The surface of the target that this binder covers is mostly helical, with loops completing it. It offers exposed aromatic rings, charged side chains of both signs, and several small polar groups. The target is the recombination protein NinB from Entomomonas, possibly one domain of it, and the binder is a 76-residue minibinder. Every structure and every binding effect described here is computed; nothing has been measured.

The target sequence: MNCKAMEKKELTIKNEFDKNSFINFFIALDLTIPKKIIIEDQKNSRTAAQNRLLWLWNNEIQKFMFDHSGITASAFDWHETMVERLCPTVNKEIILPNGETVSIQERTRTSKFNTKKMTEYLEMLDAYCASFGLLLPHPQDLMNAIYGKRNI

The starting binder, which serves as the first baseline: MTREELRKKARAYIEKEGPDLWEKYGFDSFEELVILLTLYAEINKLEDDLGFALFEALQGFEDNPEAYRAFYAANQ

Predicted starting complex, target first:
């Protein structure tokens, strides 16, 4: 019961690259279970705004850590570090041929987050940075795209 | 700029900012990542923001590597 259902997949098609990627995906679809495809005009993408904000914040963290601690790690290194710090790892146990059990940890990746989970991560990251004195920027256009208009 | 000029810029950027990223994200080689970044930046008009281009490209590759490989094979 169950394990063959395809998860909902959302693709944004902005250009010929995206279109060709979709065409290849579509040709390879398995139709044993019928599929429904919905095509609609793209509005301000919440996912794109979240990615833009996260990248901005990774760079702000890099700058802050260099300025305050002299650490020269890249924004990509800080991204990995913050995800590892704020998101639980998935533990995986492996049984060796001699019967011994070893535990490995697989890190969480933000690329697998849906929009809800990405929003939760961004809020945790914001609060965490504030706890050590880094006040991350909140550009209005990105906040509007992620949360909707907030002028009450 | 030409694609070759962009490829050189992309290579230099990855060498400086993340030389091990190809291995961490499961690319077959460093050059595969250079090619992906080059094409991604060109198509999305991110030639002047290679950091963001790389961040998005890595997330996209991680989510669906086969689609990205099919695209870059078709555009070489």
């Amino acid at each position: 019961m169950n394990c063959k259902a395809m998860e909902k997949k959302e693709l944004t098609i902005k250009n010929e690259f995206d279109k060709n990627s979709f065409i290849n995906f579509f040709i390879a679809l398995d139709l044993t279970i019928p599929k429904k495809i919905i095509i609609e005009d793209q509005k301000n993408s919440r996912t794109a705004a979240q990615n833009r904000l996260l990248w901005l914040w990774n760079n702000e963290i890099q700058k802050f850590m260099f300025d305050h601690s002299g650490i020269t790690a890249s924004a990509f290194d800080w991204h990995e570090t913050m995800v590892e710090r704020l998101c639980p790892t998935v533990n995986k146990e492996i049984i060796l041929p001699n019967g011994e059990t070893v535990s490995i940890q697989e890190r969480t990746r933000t690329s697998k987050f849906n929009t809800k989970k990405m929003t939760e991560y961004l809020e945790m990251l914001d609060a965490y940075c504030a706890s050590f004195g880094l006040l991350l920027p909140h550009p209005q256009d990105l906040m509007n795209a992620i949360y909707g208009k907030r002028n009450i | 700029m030409t694609r070759e000029e962009l490829r050189k810029k992309a290579r230099a950027y990855i060498e400086k900012e993340g030389p091990d990223l190809w291995e961490k994200y499961g690319f077959d080689s460093f050059e595969e990542l250079v090619i992906l970044l080059t094409l991604y930046a060109e198509i999305n008009k991110l030639e002047d923001d290679l950091g963001f281009a790389l961040f998005e490209a890595l997330q996209g590759f991680e989510d669906n590597p086969e689609a990205y490989r099919a695209f870059y094979a078709a555009n070489q």

In the starting model, binder helix 4 carries much of the contact. Its F55 packs against target L54, W55, F76 and H79, and its F52 covers target N51, R52 and W55. Binder L21, L54 and L58 all meet target F76, while binder I43, Y68 and F71 meet target F17. Charge pairs join binder K24 to target E80, D49 to R52, and E62 to R109.

Is L54→V/N64→F likely to be harmful to binding?

Yes, the mutant is predicted to bind far worse, and the baseline stays. Position 54 is in binder helix 4, and V54 still packs on target F76, as L54 does. Binder L58, however, loses its own contact with F76. Valine is smaller than leucine, which may loosen the packing here. N64, in a loop, has no steady target contact before or after, but its substitution could still share the blame.

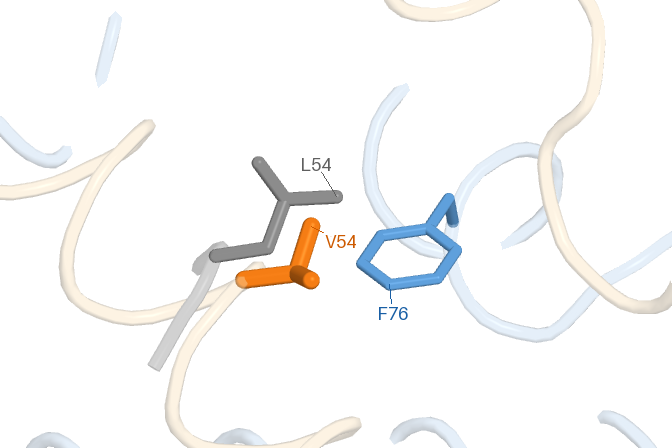
Binder L54→V beside target F76, with the old side chain in gray, the new one in orange and the target in blue. In every panel, a dashed line is a polar contact in that particular model; a bond that most other predictions lack is treated as absent in the text.

Does G51→I/L58→A leave the binding affinity of the binder intact?

No, predicted affinity drops by a large margin, so the baseline is unchanged. In helix 4 of the baseline, G51 only grazes target W55 and F76, while L58 packs on F76. The mutant's model offers no dependable placement for either new side chain. Alanine is too small to replace much of leucine's greasy surface, a plausible cause, but the bulk added at 51 is not tested separately.

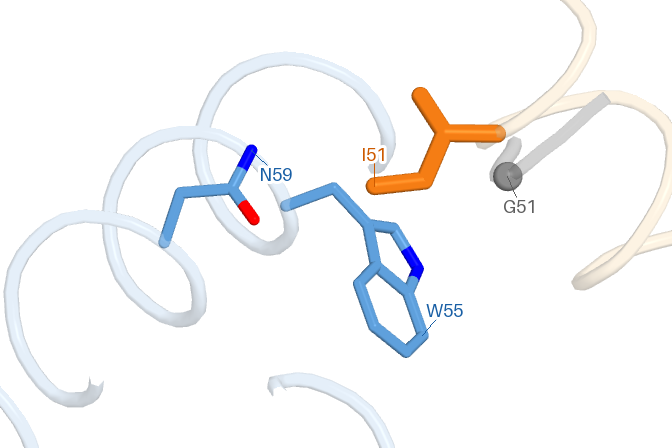
Binder G51→I, with target W55 and N59.

Any binding penalty from F55→I?

Yes, a large one is predicted, and F55 stays in the baseline. This helix 4 ring packs against target L54, W55, F76 and H79. The model cannot place I55 reliably, so there are no new contacts to compare. Isoleucine is greasy too, but it has no aromatic ring, which is probably what this largely aromatic cluster favors.

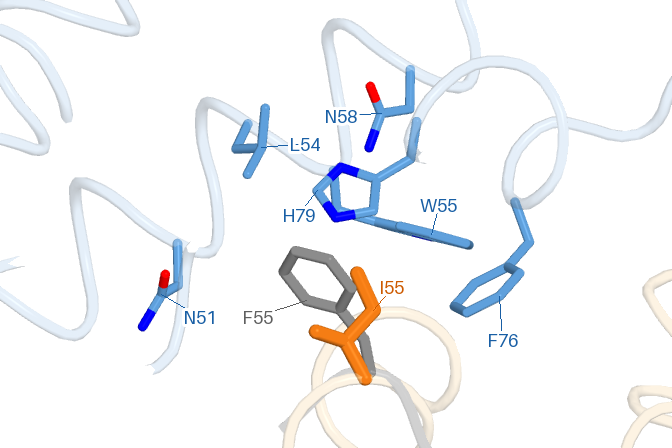
Binder F55→I, with target N51, L54, W55, N58, F76 and H79.

Is L54→F likely to be harmful to binding?

Yes, likely very harmful: the prediction falls far below the baseline, which keeps L54. Leucine packs on target F76, whereas F54 has no trustworthy modelled position. An aromatic neighbor for F76 sounds attractive, but phenylalanine is larger than leucine, and there may be no room for it here.

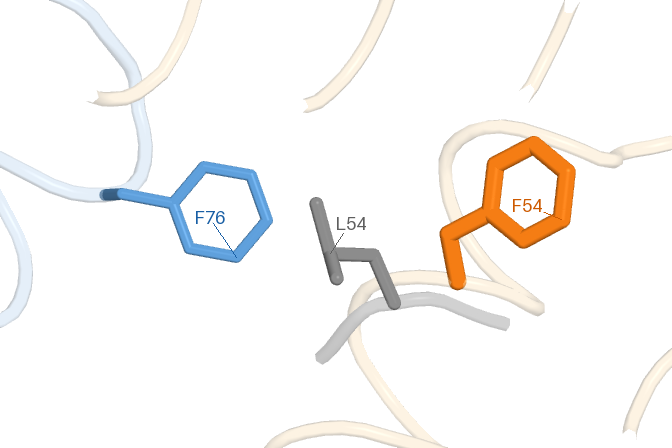
Binder L54→F laid onto the earlier design's pose, with target F76.

Does L21→M/D63→Y leave the binding affinity of the binder intact?

No, affinity is predicted to drop, though not drastically, and the baseline stands. M21, in helix 2, still packs on target F76, as L21 does. At the end of helix 4, D63 and Y63 alike make only slight contact with target S111 and K112. Binder Y25 even gains an H-bond to target E80. The contacts therefore don't explain the loss, and the pair leaves open which substitution causes it.

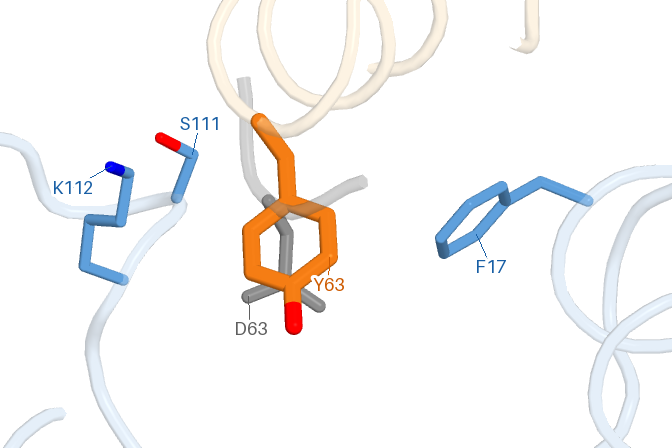
Binder D63→Y, with target F17, S111 and K112.

Any binding penalty from E17→K/Y40→F?

Yes, a clear penalty is predicted, and neither substitution is kept. In helix 1, the backbone of binder E17 H-bonds to target S74. With K17 that bond is gone, leaving slight contact with S74 and F76. Y40, in helix 3, has no steady target contact in either form. The lost H-bond may contribute, but Y40→F is not ruled out.

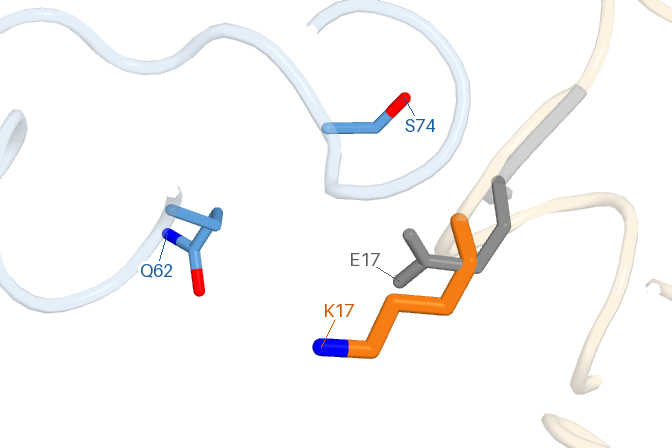
Binder E17→K, with target Q62 and S74.

Is Y68→G likely to be harmful to binding?

Yes, the mutant is predicted to bind worse, so Y68 remains in the baseline. This helix 5 tyrosine packs on target F17, and G68 hardly reaches it. Glycine has no side chain to offer, so the simplest inference is that lost ring-on-ring packing weakens the interface.

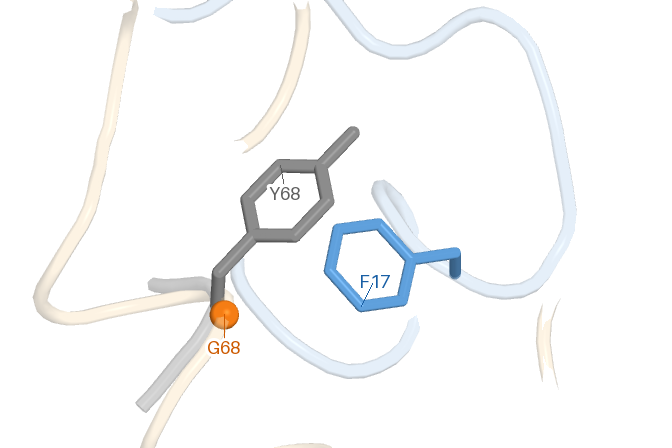
Binder Y68→G, with target F17.

Does I43→S/E56→Q leave the binding affinity of the binder intact?

Yes, predicted affinity is about the same, and with no gain to bank, the baseline is kept. In helix 3, I43 packs on target F17, while S43 packs on target E16 instead. In helix 4, Q56 packs on target N51, which E56 only brushes, but binder F52 gives up its own contact with N51. The exchanges may roughly cancel, and one substitution could be masking the other.

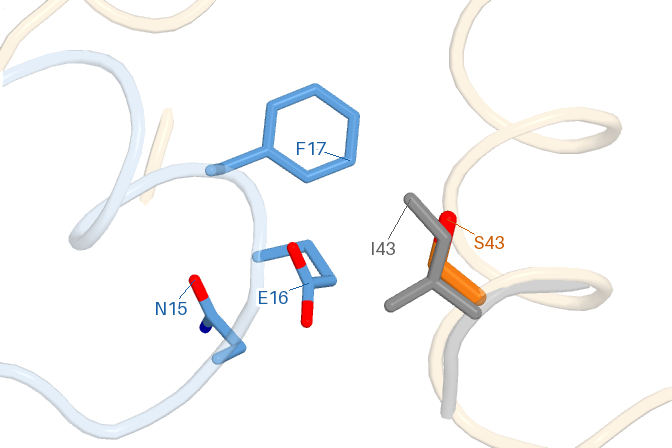
Binder I43→S, with target N15, E16 and F17.

Any binding penalty from K24→T/E62→W?

Yes, a heavy one is predicted, and the baseline keeps both original residues. K24, in helix 2, forms a salt bridge with target E80; T24 has no steady contact. E62, in helix 4, pairs with target R109, H-bonds to S111, and bonds to K112 through its backbone. W62 retains packing on R109 and a backbone H-bond to it, but loses the rest. Binder D63 picks up R109 and S111, and Y25 picks up E80, evidently not enough to compensate. Both new side chains are uncharged, so lost charge pairing is a likely reason, though the two sites can't be separated.

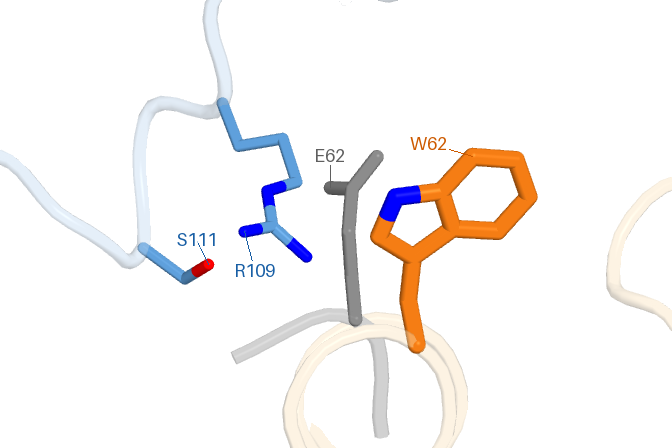
Binder E62→W, with target R109 and S111.

Is G51→D/F55→N likely to be harmful to binding?

Yes, likely very harmful, and the baseline does not move. F55 packs on target L54, W55, F76 and H79, while G51 touches W55 and F76 only lightly. Neither D51 nor N55 can be placed with confidence. Asparagine is polar and has no aromatic ring, so it probably suits this greasy cluster poorly; how much D51 adds is unknown.

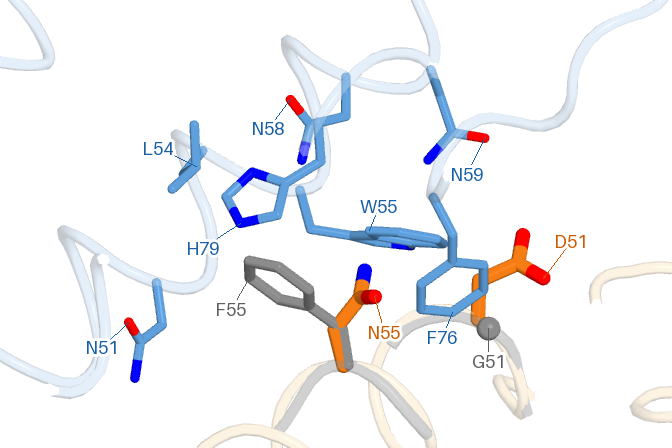
Binder F55→N and G51→D laid onto the earlier design's pose, with target N51, L54, W55, N58, N59, F76 and H79.

Does F52→Y leave the binding affinity of the binder intact?

Yes, affinity is predicted to be essentially intact, and the baseline retains F52. In helix 4, both side chains pack on target N51, R52 and W55. Tyrosine preserves the aromatic ring and adds only a hydroxyl, which would account for so little change.

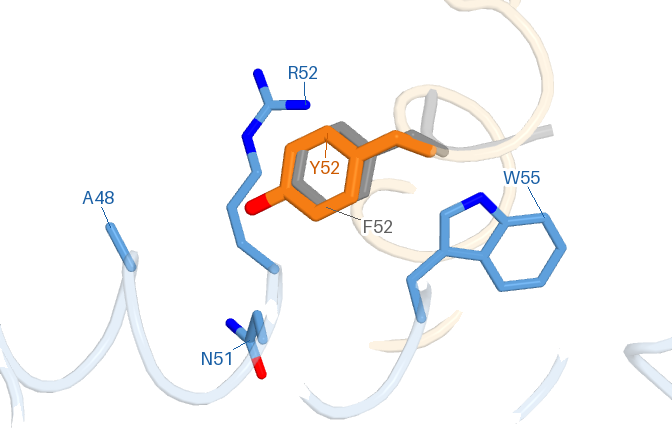
Binder F52→Y, with target A48, N51, R52 and W55.

Any binding penalty from K24→A/N64→L?

Yes, a large penalty is predicted, and the baseline carries on as before. A24 cannot form the salt bridge that K24 makes with target E80, and binder L58 also loses its packing on target F76. Position 64 has no steady target contact with either residue. The missing positive charge is a reasonable suspect, but a greasy leucine in the loop may also do harm.

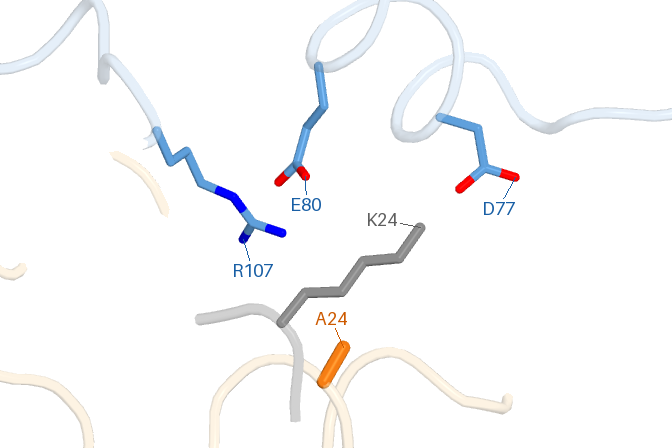
Binder K24→A, with target D77, E80 and R107.

Is A57→L/Q59→D likely to be harmful to binding?

No, likely beneficial: the mutant is predicted to bind better and becomes the new baseline. Both sites are in helix 4. A57 has no steady target contact, but L57 packs on target F17. Q59 H-bonds to target T110; D59 gives that up for a salt bridge with target R46, and both pack on S111. In helix 5, binder E66 now meets target F25, while A67 and Y68 meet S21. Added greasy surface and a new charge pair both fit the gain, but their shares are unknown.

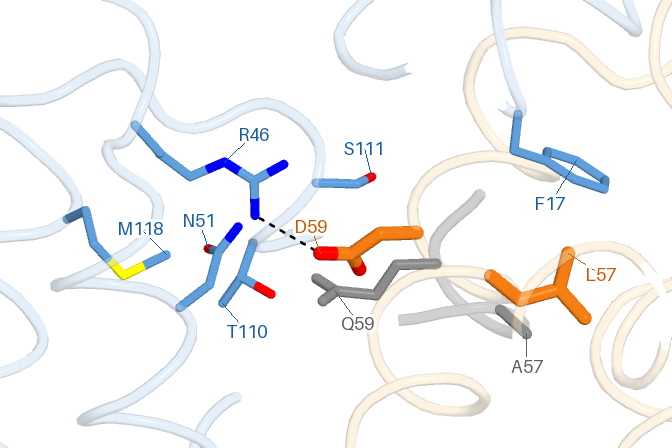
Binder Q59→D and A57→L, with target F17, R46, N51, T110, S111 and M118.

Does L46→D leave the binding affinity of the binder intact?

No, affinity is predicted to increase, so D46 joins L57 and D59 in the baseline. L46, in a loop, barely meets target R52, and D46 has no steady contact at all. Elsewhere, binder A70 trades packing on target N24 for a backbone H-bond to it, while D63 loses a salt bridge with K14 and Y68 its contact with S21. The contacts don't explain this gain.

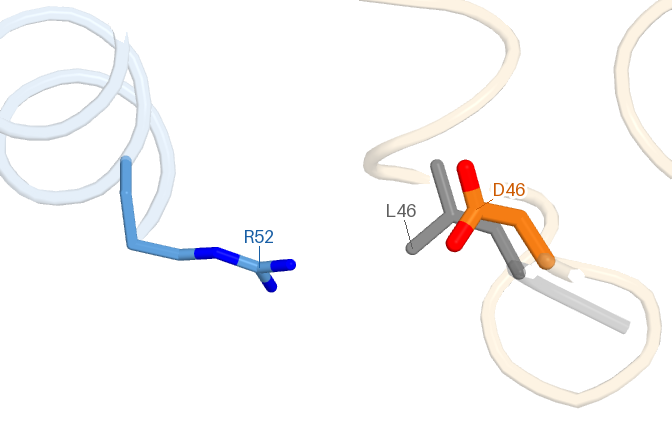
Binder L46→D, with target R52.

Any binding penalty from D59→H?

Yes, a large one is predicted, and D59 stays. In the current baseline, D59 forms salt bridges with target K14 and R46, H-bonds to N51 and packs on S111. H59 keeps S111 and gains an H-bond to T110, but loses the others. Binder L36, D63 and N64 also lose contacts with target F17, R46 and L11. Histidine lacks aspartate's negative charge, so it is likely a poor partner for the two basic residues.

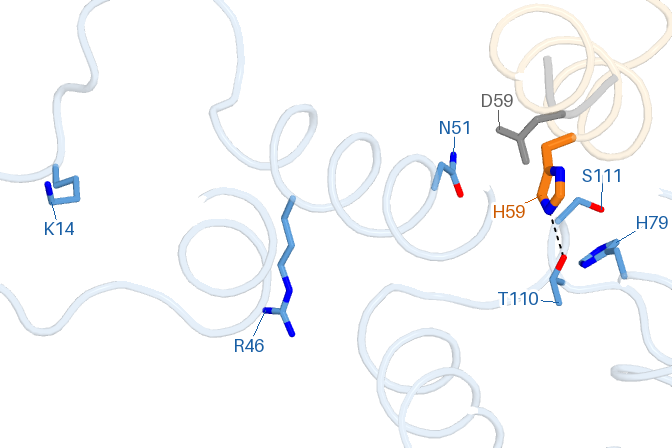
Binder D59→H, with target K14, R46, N51, H79, T110 and S111.

Is F71→I likely to be harmful to binding?

No, likely neutral; the baseline keeps F71. In helix 5, both side chains pack on target F17, N20, S21 and N24. Around them, binder Y68 and A70 gain packing, while L36 loses F17 and A70 loses its backbone H-bond to N24. Greasy bulk, rather than an aromatic ring, seems to be enough here.

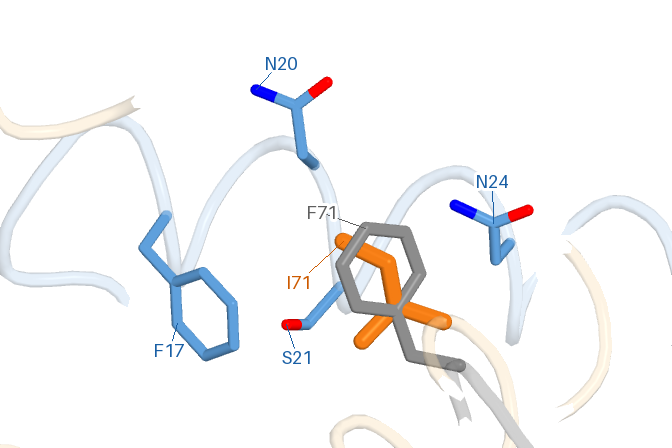
Binder F71→I, with target F17, N20, S21 and N24.

Does F55→M leave the binding affinity of the binder intact?

No, affinity is predicted to drop sharply, and F55 is retained. F55 now touches target N51 as well as L54, W55, F76 and H79; M55 holds only N51 and W55. Binder L36 also loses target F17, and D59 loses K14 and N51. Methionine is greasy and fairly long but not aromatic, which again suggests that the ring matters.

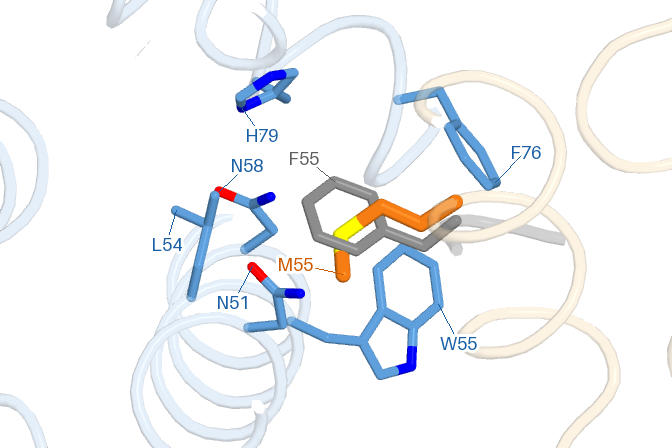
Binder F55→M, with target N51, L54, W55, N58, F76 and H79.

The best design is therefore the baseline carrying A57→L, Q59→D and L46→D, predicted to bind far better than the start: MTREELRKKARAYIEKEGPDLWEKYGFDSFEELVILLTLYAEINKDEDDLGFALFELLDGFEDNPEAYRAFYAANQ

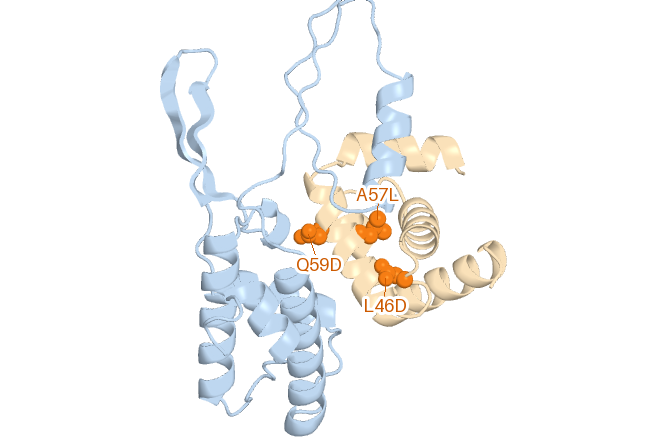
The whole final complex, with the target in pale blue, the binder in pale orange, and the side chains that differ from the start as orange spheres.

What does this target want from a binder? The predictions favor an aromatic ring at binder position 55, against target L54, W55, F76 and H79; isoleucine and methionine each fail there alone, and asparagine fails alongside another substitution. Position 54 favors leucine over both valine and phenylalanine, though valine was tried only in a pair. Position 68 favors tyrosine over glycine, to cover target F17. Positions 52 and 71 are more forgiving: tyrosine serves about as well as phenylalanine at 52, and isoleucine about as well at 71.

Charge matters too. An acid at 59 suits target K14 and R46, and histidine is a poor substitute. Lysine at 24, facing target E80, and glutamate at 62, facing R109, look worth keeping, although they were replaced only in combinations. Leucine at 57 arrives with D59, so its own value is unproven, while aspartate at 46 helps for reasons the contacts don't show. The changes to avoid are those that strip the ring from 55, resize 54 or remove the acid at 59. Bulk or charge at 51, a small residue at 58 and greasy residues at 64 also look risky, but each appears only in a losing pair.